# Mutating a minibinder against a PIN family toxin

The target was a putative toxin-antitoxin system toxin component of the PIN family, from Candidatus Roizmanbacteria.

Target sequence: MEQIPIFLDTDVIISALISSKGAAFTILNNQMLQKIVSKYIVEEVTEVCRRLKISKQKQSTLKNLTQISVQLKKEELMKTFAGYVLDQEDCHVVAGAVISGTKFLLTYNLKDYRTLKISNDLSVMVMSPGTFLQYLRSL

Starting binder: QEAEEEFKEFAKRFAEELKSGGLSRRQQKILFRVLRRLAFDFLGDDFDDSVGDLSADEDAEKFAELLRKLLAKLK

Computed backbone of the complex, before any changes:
Amino acid sequence: MEQIPIFLDTDVIISALISSKGAAFTILNNQMLQKIVSKYIVEEVTEVCRRLKISKQKQSTLKNLTQISVQLKKEELMKTFAGYVLDQEDCHVVAGAVISGTKFLLTYNLKDYRTLKISNDLSVMVMSPGTFLQYLRSL
Amino acid sequence: QEAEEEFKEFAKRFAEELKSGGLSRRQQKILFRVLRRLAFDFLGDDFDDSVGDLSADEDAEKFAELLRKLLAKLK
Repeated sequence: MEQIPIFLDTDVIISALISSKGAAFTILNNQMLQKIVSKYIVEEVTEVCRRLKISKQKQSTLKNLTQISVQLKKEELMKTFAGYVLDQEDCHVVAGAVISGTKFLLTYNLKDYRTLKISNDLSVMVMSPGTFLQYLRSL
Repeated sequence: QEAEEEFKEFAKRFAEELKSGGLSRRQQKILFRVLRRLAFDFLGDDFDDSVGDLSADEDAEKFAELLRKLLAKLK
């Protein structure tokens, strides 16, 4: 079965871990989607899970994630991707989506991404999980 | 029901971690977006969109008051 590759921001993953209601949970449990993350996303999710004491049972859905390698250091990512974000700490998210070769970056942080510039320059569509599910239904 | 319990548990734990000061600024921003998403999913049209304005440089007292208001709506 061919899967649709998507890159997931940290907030989407955390949302899916905490609540079974909503688009984020649906996406993480959709077998037709390849859920791609970078090591930086995994590090952020892991630390949040530790701080909030999210149970290991809830974390079982993290086994559905495909981790890709981002060989660039954070300083290099910031140099290359600073023009696409309002917060430099989001550069690794854009970098991961581009390096993974995905066409979709899913996030709830839409206001802090220069989504039109990302689409035009990098061919990555930034959208919310809910918007992405609507897109899937239109195919 | 289970979705309400999931939201209440998250909100309570997030508020506790904010009070202890153990969350970095980035962690607070991520969790605030999660809280806002879950509140919108659960409360729908009753949800006050002003929650989003606190994410950049959070005033801890304003954020705690917002969490208290959200939790009160669940009772």

Every structure and effect described here was computed, not measured in an assay.

## Step 1: F10W and L54P

F10W in helix 1 and L54P in a loop were together predicted to stabilize the complex. The binder's F10 had packed against target I18 and L52, whereas the larger W10 reached I18, I54 and K58. P54 only grazed target K111, and binder E6 gained a salt bridge to target K58. The wider ring plausibly helped, but neither mutation was tested alone. Both entered the baseline.

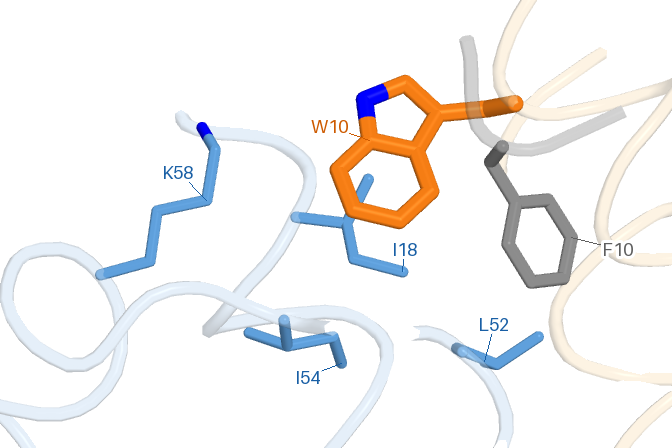
F10W near target I18, L52, I54 and K58, with the old side chain gray, the new one orange and target residues blue. In every panel, a dashed line is a polar contact in that particular model; the text counts only contacts that most of the models share.

## Step 2: L31I and F42L

The helix 2 pair L31I and F42L was predicted to destabilize the complex. I31 added target L52 to the existing V48 contact, but L42 lost phenylalanine's faint touch on target I18 and S19. Binder F14 also left those two hydrophobic target residues, I18 and L52. The baseline stood.

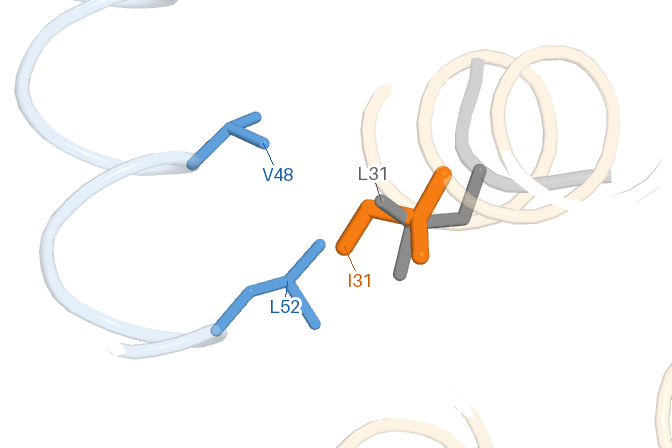
L31I beside target V48 and L52.

## Step 3: A3D and F42L

Combining A3D in helix 1 with F42L gave a large predicted destabilization. A3 had brushed target K21, but neither new residue held a steady contact. Binder F14 again lost its packing, and binder R13 approached the like-charged target K53. The pair was dropped.

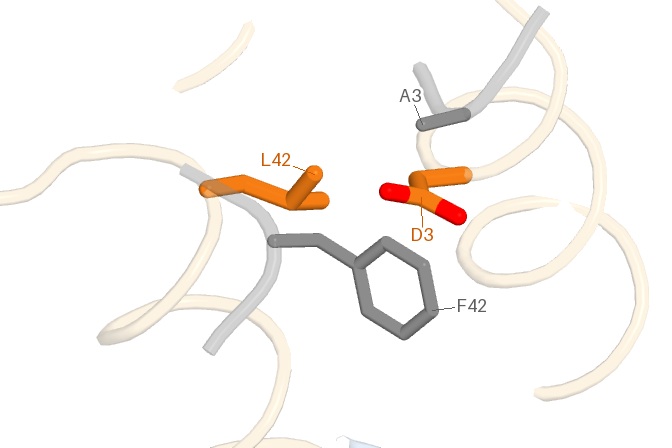
A3D and F42L, with the old binder laid onto the new pose and no target residue close enough to draw.

## Step 4: F42L

Alone, F42L was predicted to destabilize the complex and was rejected. Leucine packed against target K21 instead of skimming I18 and S19, and binder E6 lost its salt bridge. Despite its light contact, the aromatic ring may have helped seat the helices.

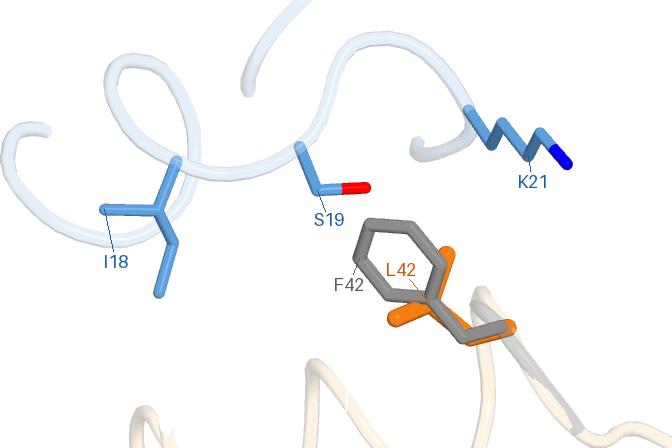
F42L near target I18, S19 and K21.

## Step 5: L31I

L31I by itself also destabilized the modelled complex and was discarded. It kept target V48 and gained L52, while the binder's S55 and A56 lost contacts with target K111 and D112. Isoleucine branches closer to the backbone and may have suited this helix less well, despite the added contact.

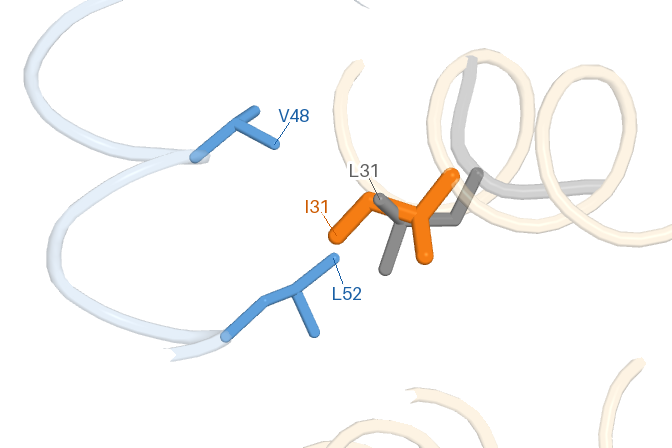
L31I next to target V48 and L52.

## Step 6: L38E

L38E, in helix 2, was predicted to destabilize the complex greatly. Packing on target I18 gave way to a hydrogen bond with target S15, and binder W10 and F14 lost packing too. One hydrogen bond probably could not pay for placing a charge beside a hydrophobic patch. Leucine stayed.

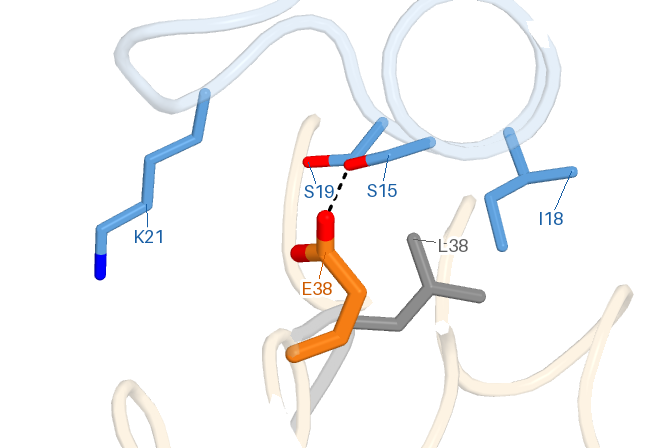
L38E among target S15, I18, S19 and K21.

## Step 7: G22R and F42L

Pairing the loop mutation G22R with F42L was predicted to destabilize the complex, and neither was kept. Like glycine, R22 only brushed target R51, while L42 made marginal contact with target K21. Since F42L was unfavorable alone, arginine's contribution remained unclear.

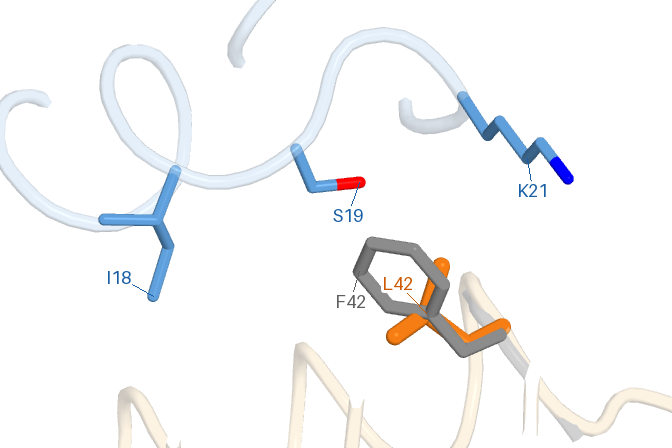
F42L with target I18, S19 and K21.

## Step 8: D41T and A56K

A large predicted destabilization followed D41T in helix 2 and A56K in a loop. T41 lost aspartate's hydrogen bond to target S19 and only grazed K21. A56 had nestled against target L86 and D87 and bonded through its backbone to D112; lysine kept none of this. Either loss could have mattered, and both mutations were rejected.

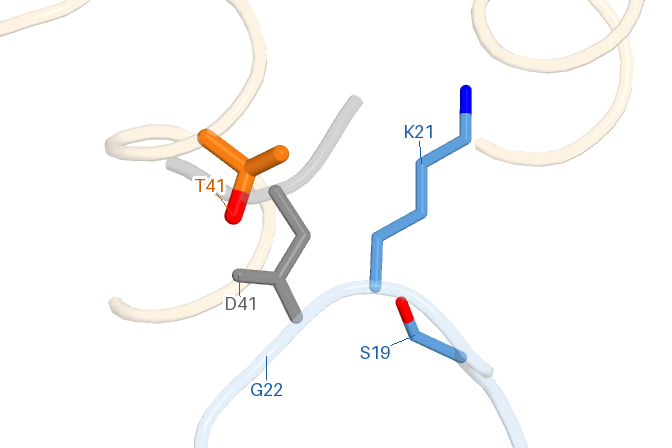
D41T near target S19, K21 and G22.

## Step 9: R26K

R26K, in helix 2, was predicted to destabilize the complex severely. Arginine had formed salt bridges with target D9, E44 and D90, and lysine kept only the last two. Arginine's broad guanidinium group can engage several carboxylates at once, which probably explained why conserving the charge was insufficient. R26 remained.

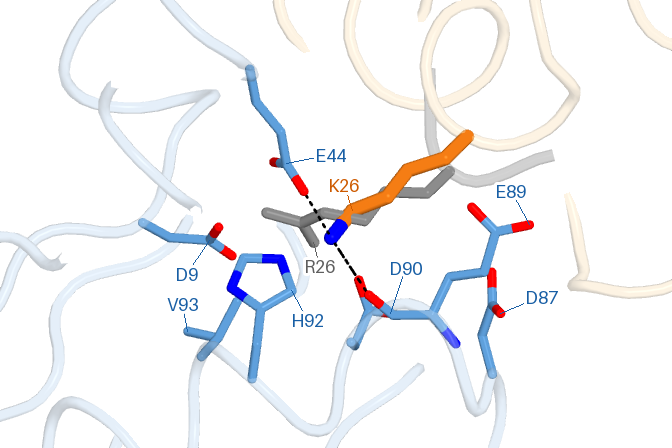
R26K amid target D9, E44, E89, D90 and H92.

## Step 10: R37Q and D41E

Together, R37Q and D41E in helix 2 were predicted to destabilize the complex. Q37 still packed on target Y108, and the longer E41 kept the bond to target S19 while reaching G22. Binder E6 and W10, however, lost target K58. Neither mutation could be singled out, and the baseline held.

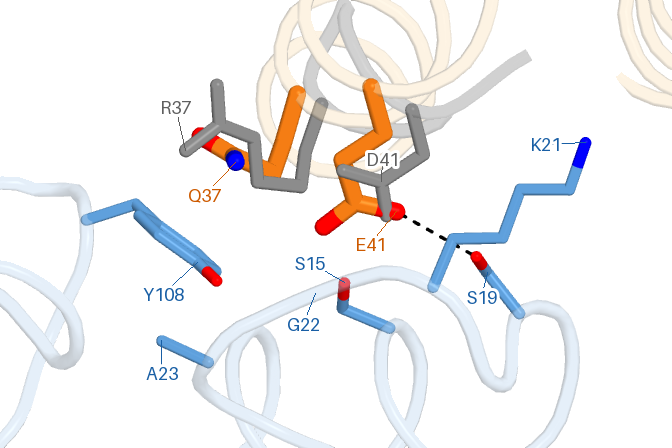
R37Q and D41E near target S19, K21, G22 and Y108.

## Step 11: R37V

R37V left the predicted stability essentially unchanged and was not adopted. Valine packed on target Y108 as arginine had, suggesting that this contact did not require a positive charge.

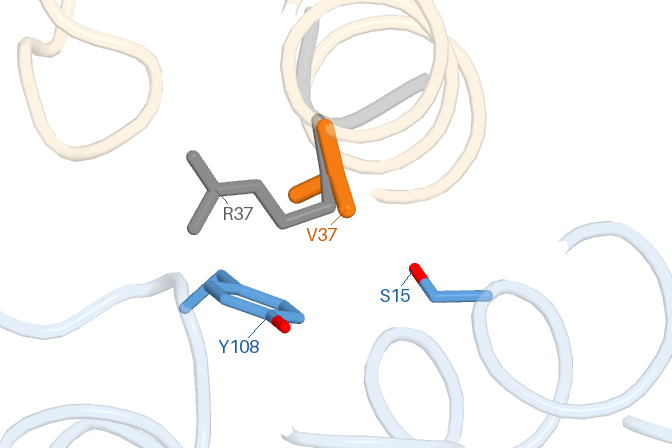
R37V beside target S15 and Y108.

## Step 12: R33V

In helix 2, R33V was predicted to have little effect on stability. Valine gave up a salt bridge to target D11 and a hydrogen bond to N109, yet packed against both and against Y108. Packing apparently compensated for the polar bonds. The baseline kept arginine.

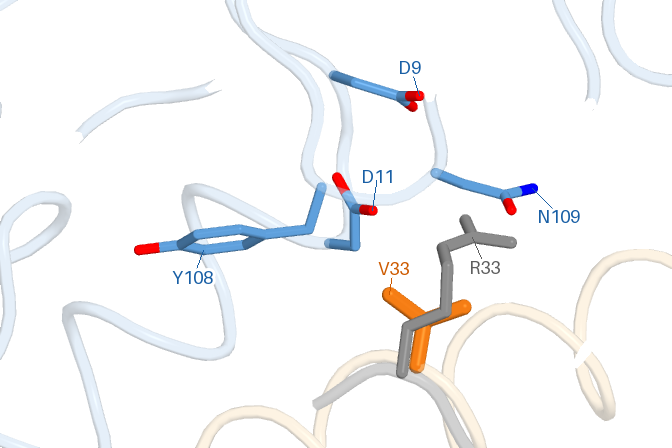
R33V among target D9, D11, Y108 and N109.

## Step 13: R33L and V34K

R33L with its helix neighbor V34K was predicted to destabilize the complex sharply. L33 retained only packing on target D11. K34 left valine's site on target D11 and I14 for I18 and L52, and the whole binder shifted. Because position 33 had tolerated valine, lysine against hydrophobic residues was the likelier cause, though unproven. Both were discarded.

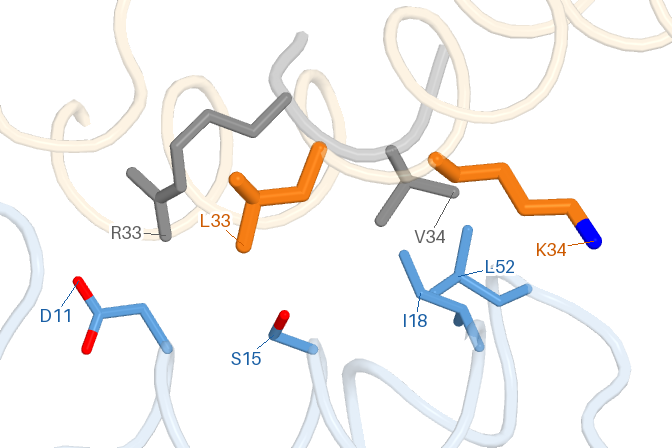
R33L and V34K near target D11, S15, I18 and L52, with the old binder laid onto the new pose.

## Step 14: E17Y

Predicted stability was about the same with E17Y in helix 1. Tyrosine traded a salt bridge to target R51 for broader packing on V48, R51 and L52. The exchange seemed roughly even, and glutamate was retained.

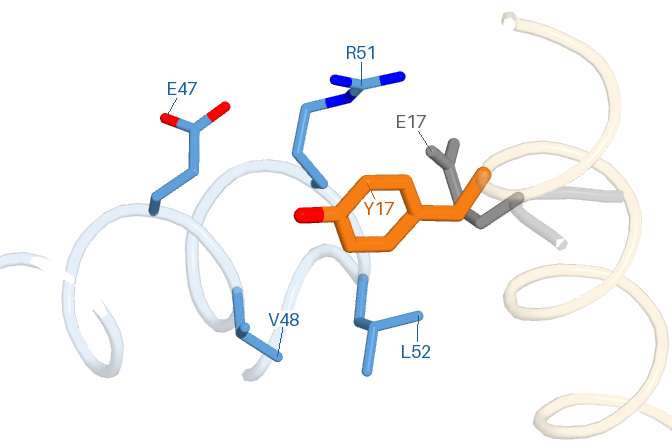
E17Y beside target E47, V48, R51 and L52.

## Step 15: R37N

R37N was predicted to destabilize the complex greatly and was rejected. Asparagine still packed on target Y108, so the contacts did not explain the drop. Its weak preference for helices may have contributed, although valine, also a modest helix former, had been tolerated.

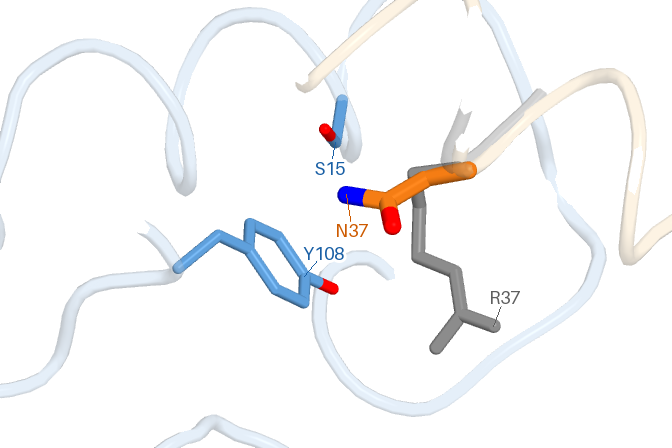
R37N near target S15 and Y108.

## Step 16: S24K and I30H

The loop mutation S24K and I30H in helix 2 produced a large predicted destabilization. K24 lost serine's hydrogen bond to target E89. H30 kept isoleucine's packing on target T10 and D11 and added a bond to the D11 backbone, but binder D41 lost its hold on target S19 and K21. The effects could not be separated, and neither mutation was kept.

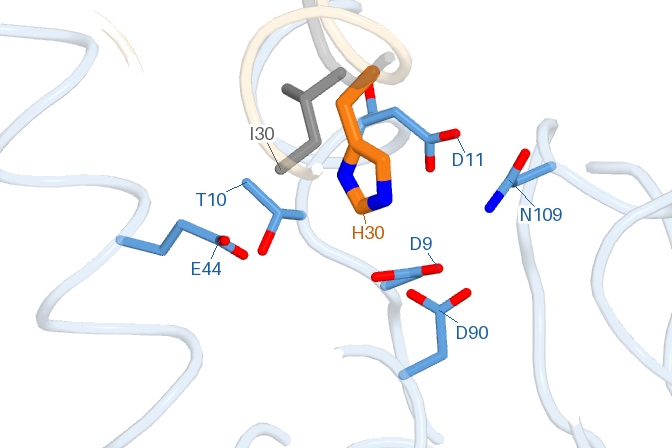
I30H among target D9, T10, D11 and E44.

## Step 17: L23W

L23W, in the loop between helices 1 and 2, was predicted to stabilize the complex. Leucine had packed on target R51; tryptophan covered V48 as well. Binder S20 and the G21 backbone gained hydrogen bonds to R51, although binder R26 lost its bond to target H92. The broad ring probably secured the loop against the arginine. L23W joined the baseline.

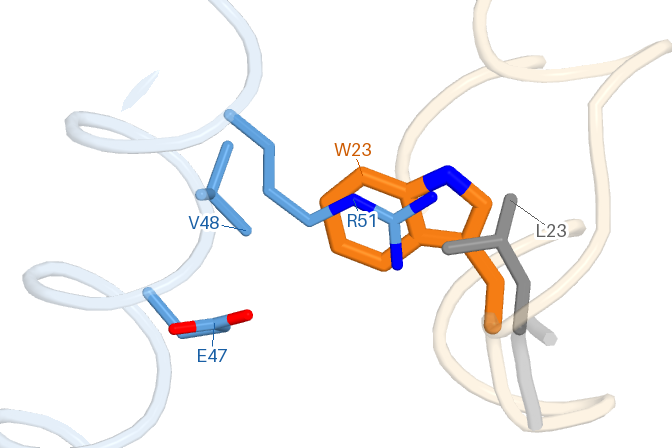
L23W beside target E47, V48 and R51.

## Step 18: L31I and D53Q

On this baseline, L31I with the loop mutation D53Q was predicted to destabilize the complex. I31 lost leucine's light contact with target V48 and L52, and binder Q27 lost its hydrogen bond to target E44. Q53 preserved the backbone bond to target K111. The result agreed with L31I's earlier showing but left D53Q's effect unknown. Both were dropped.

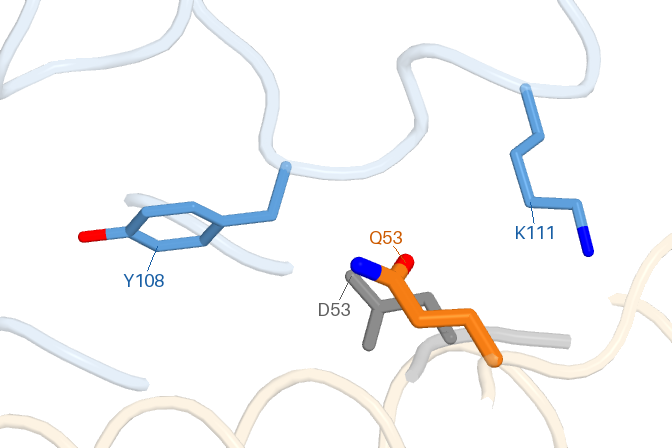
D53Q near target Y108 and K111.

## The resulting design

The best design came from step 17 and carried F10W, L23W and L54P. It was predicted, with a confident interface, to form a far more stable complex than the starting binder.

Final binder: QEAEEEFKEWAKRFAEELKSGGWSRRQQKILFRVLRRLAFDFLGDDFDDSVGDPSADEDAEKFAELLRKLLAKLK

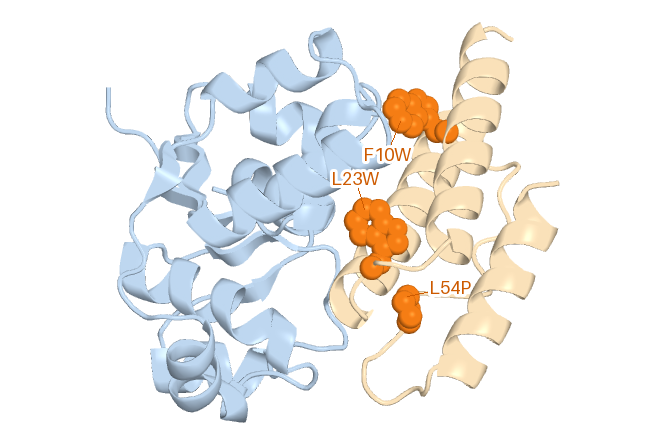
The whole final complex, with the target pale blue, the binder pale orange and the side chains that differ from the start as orange spheres.

## What the target wants

The predictions favored large aromatic side chains at two binder positions: W23 against target V48 and R51, and W10, introduced alongside P54, against target I18, I54 and K58. Binder F14, V34 and L38 supplied further nonpolar cover over target I14, I18 and L52. Leucine was preferred to isoleucine at 31, and phenylalanine to leucine at 42.

The acidic cluster of target D9, E44 and D90 favored arginine specifically at binder position 26. Binder S24, I30, D41 and A56 also contacted the target and looked worth preserving, though they were changed only in pairs. Positions 17, 33 and 37 were more permissive, accepting tyrosine, valine and valine respectively without gain.

The predictions argued against charge on the hydrophobic patch, as with E38 and probably K34, and against lysine at 26 or asparagine at 37.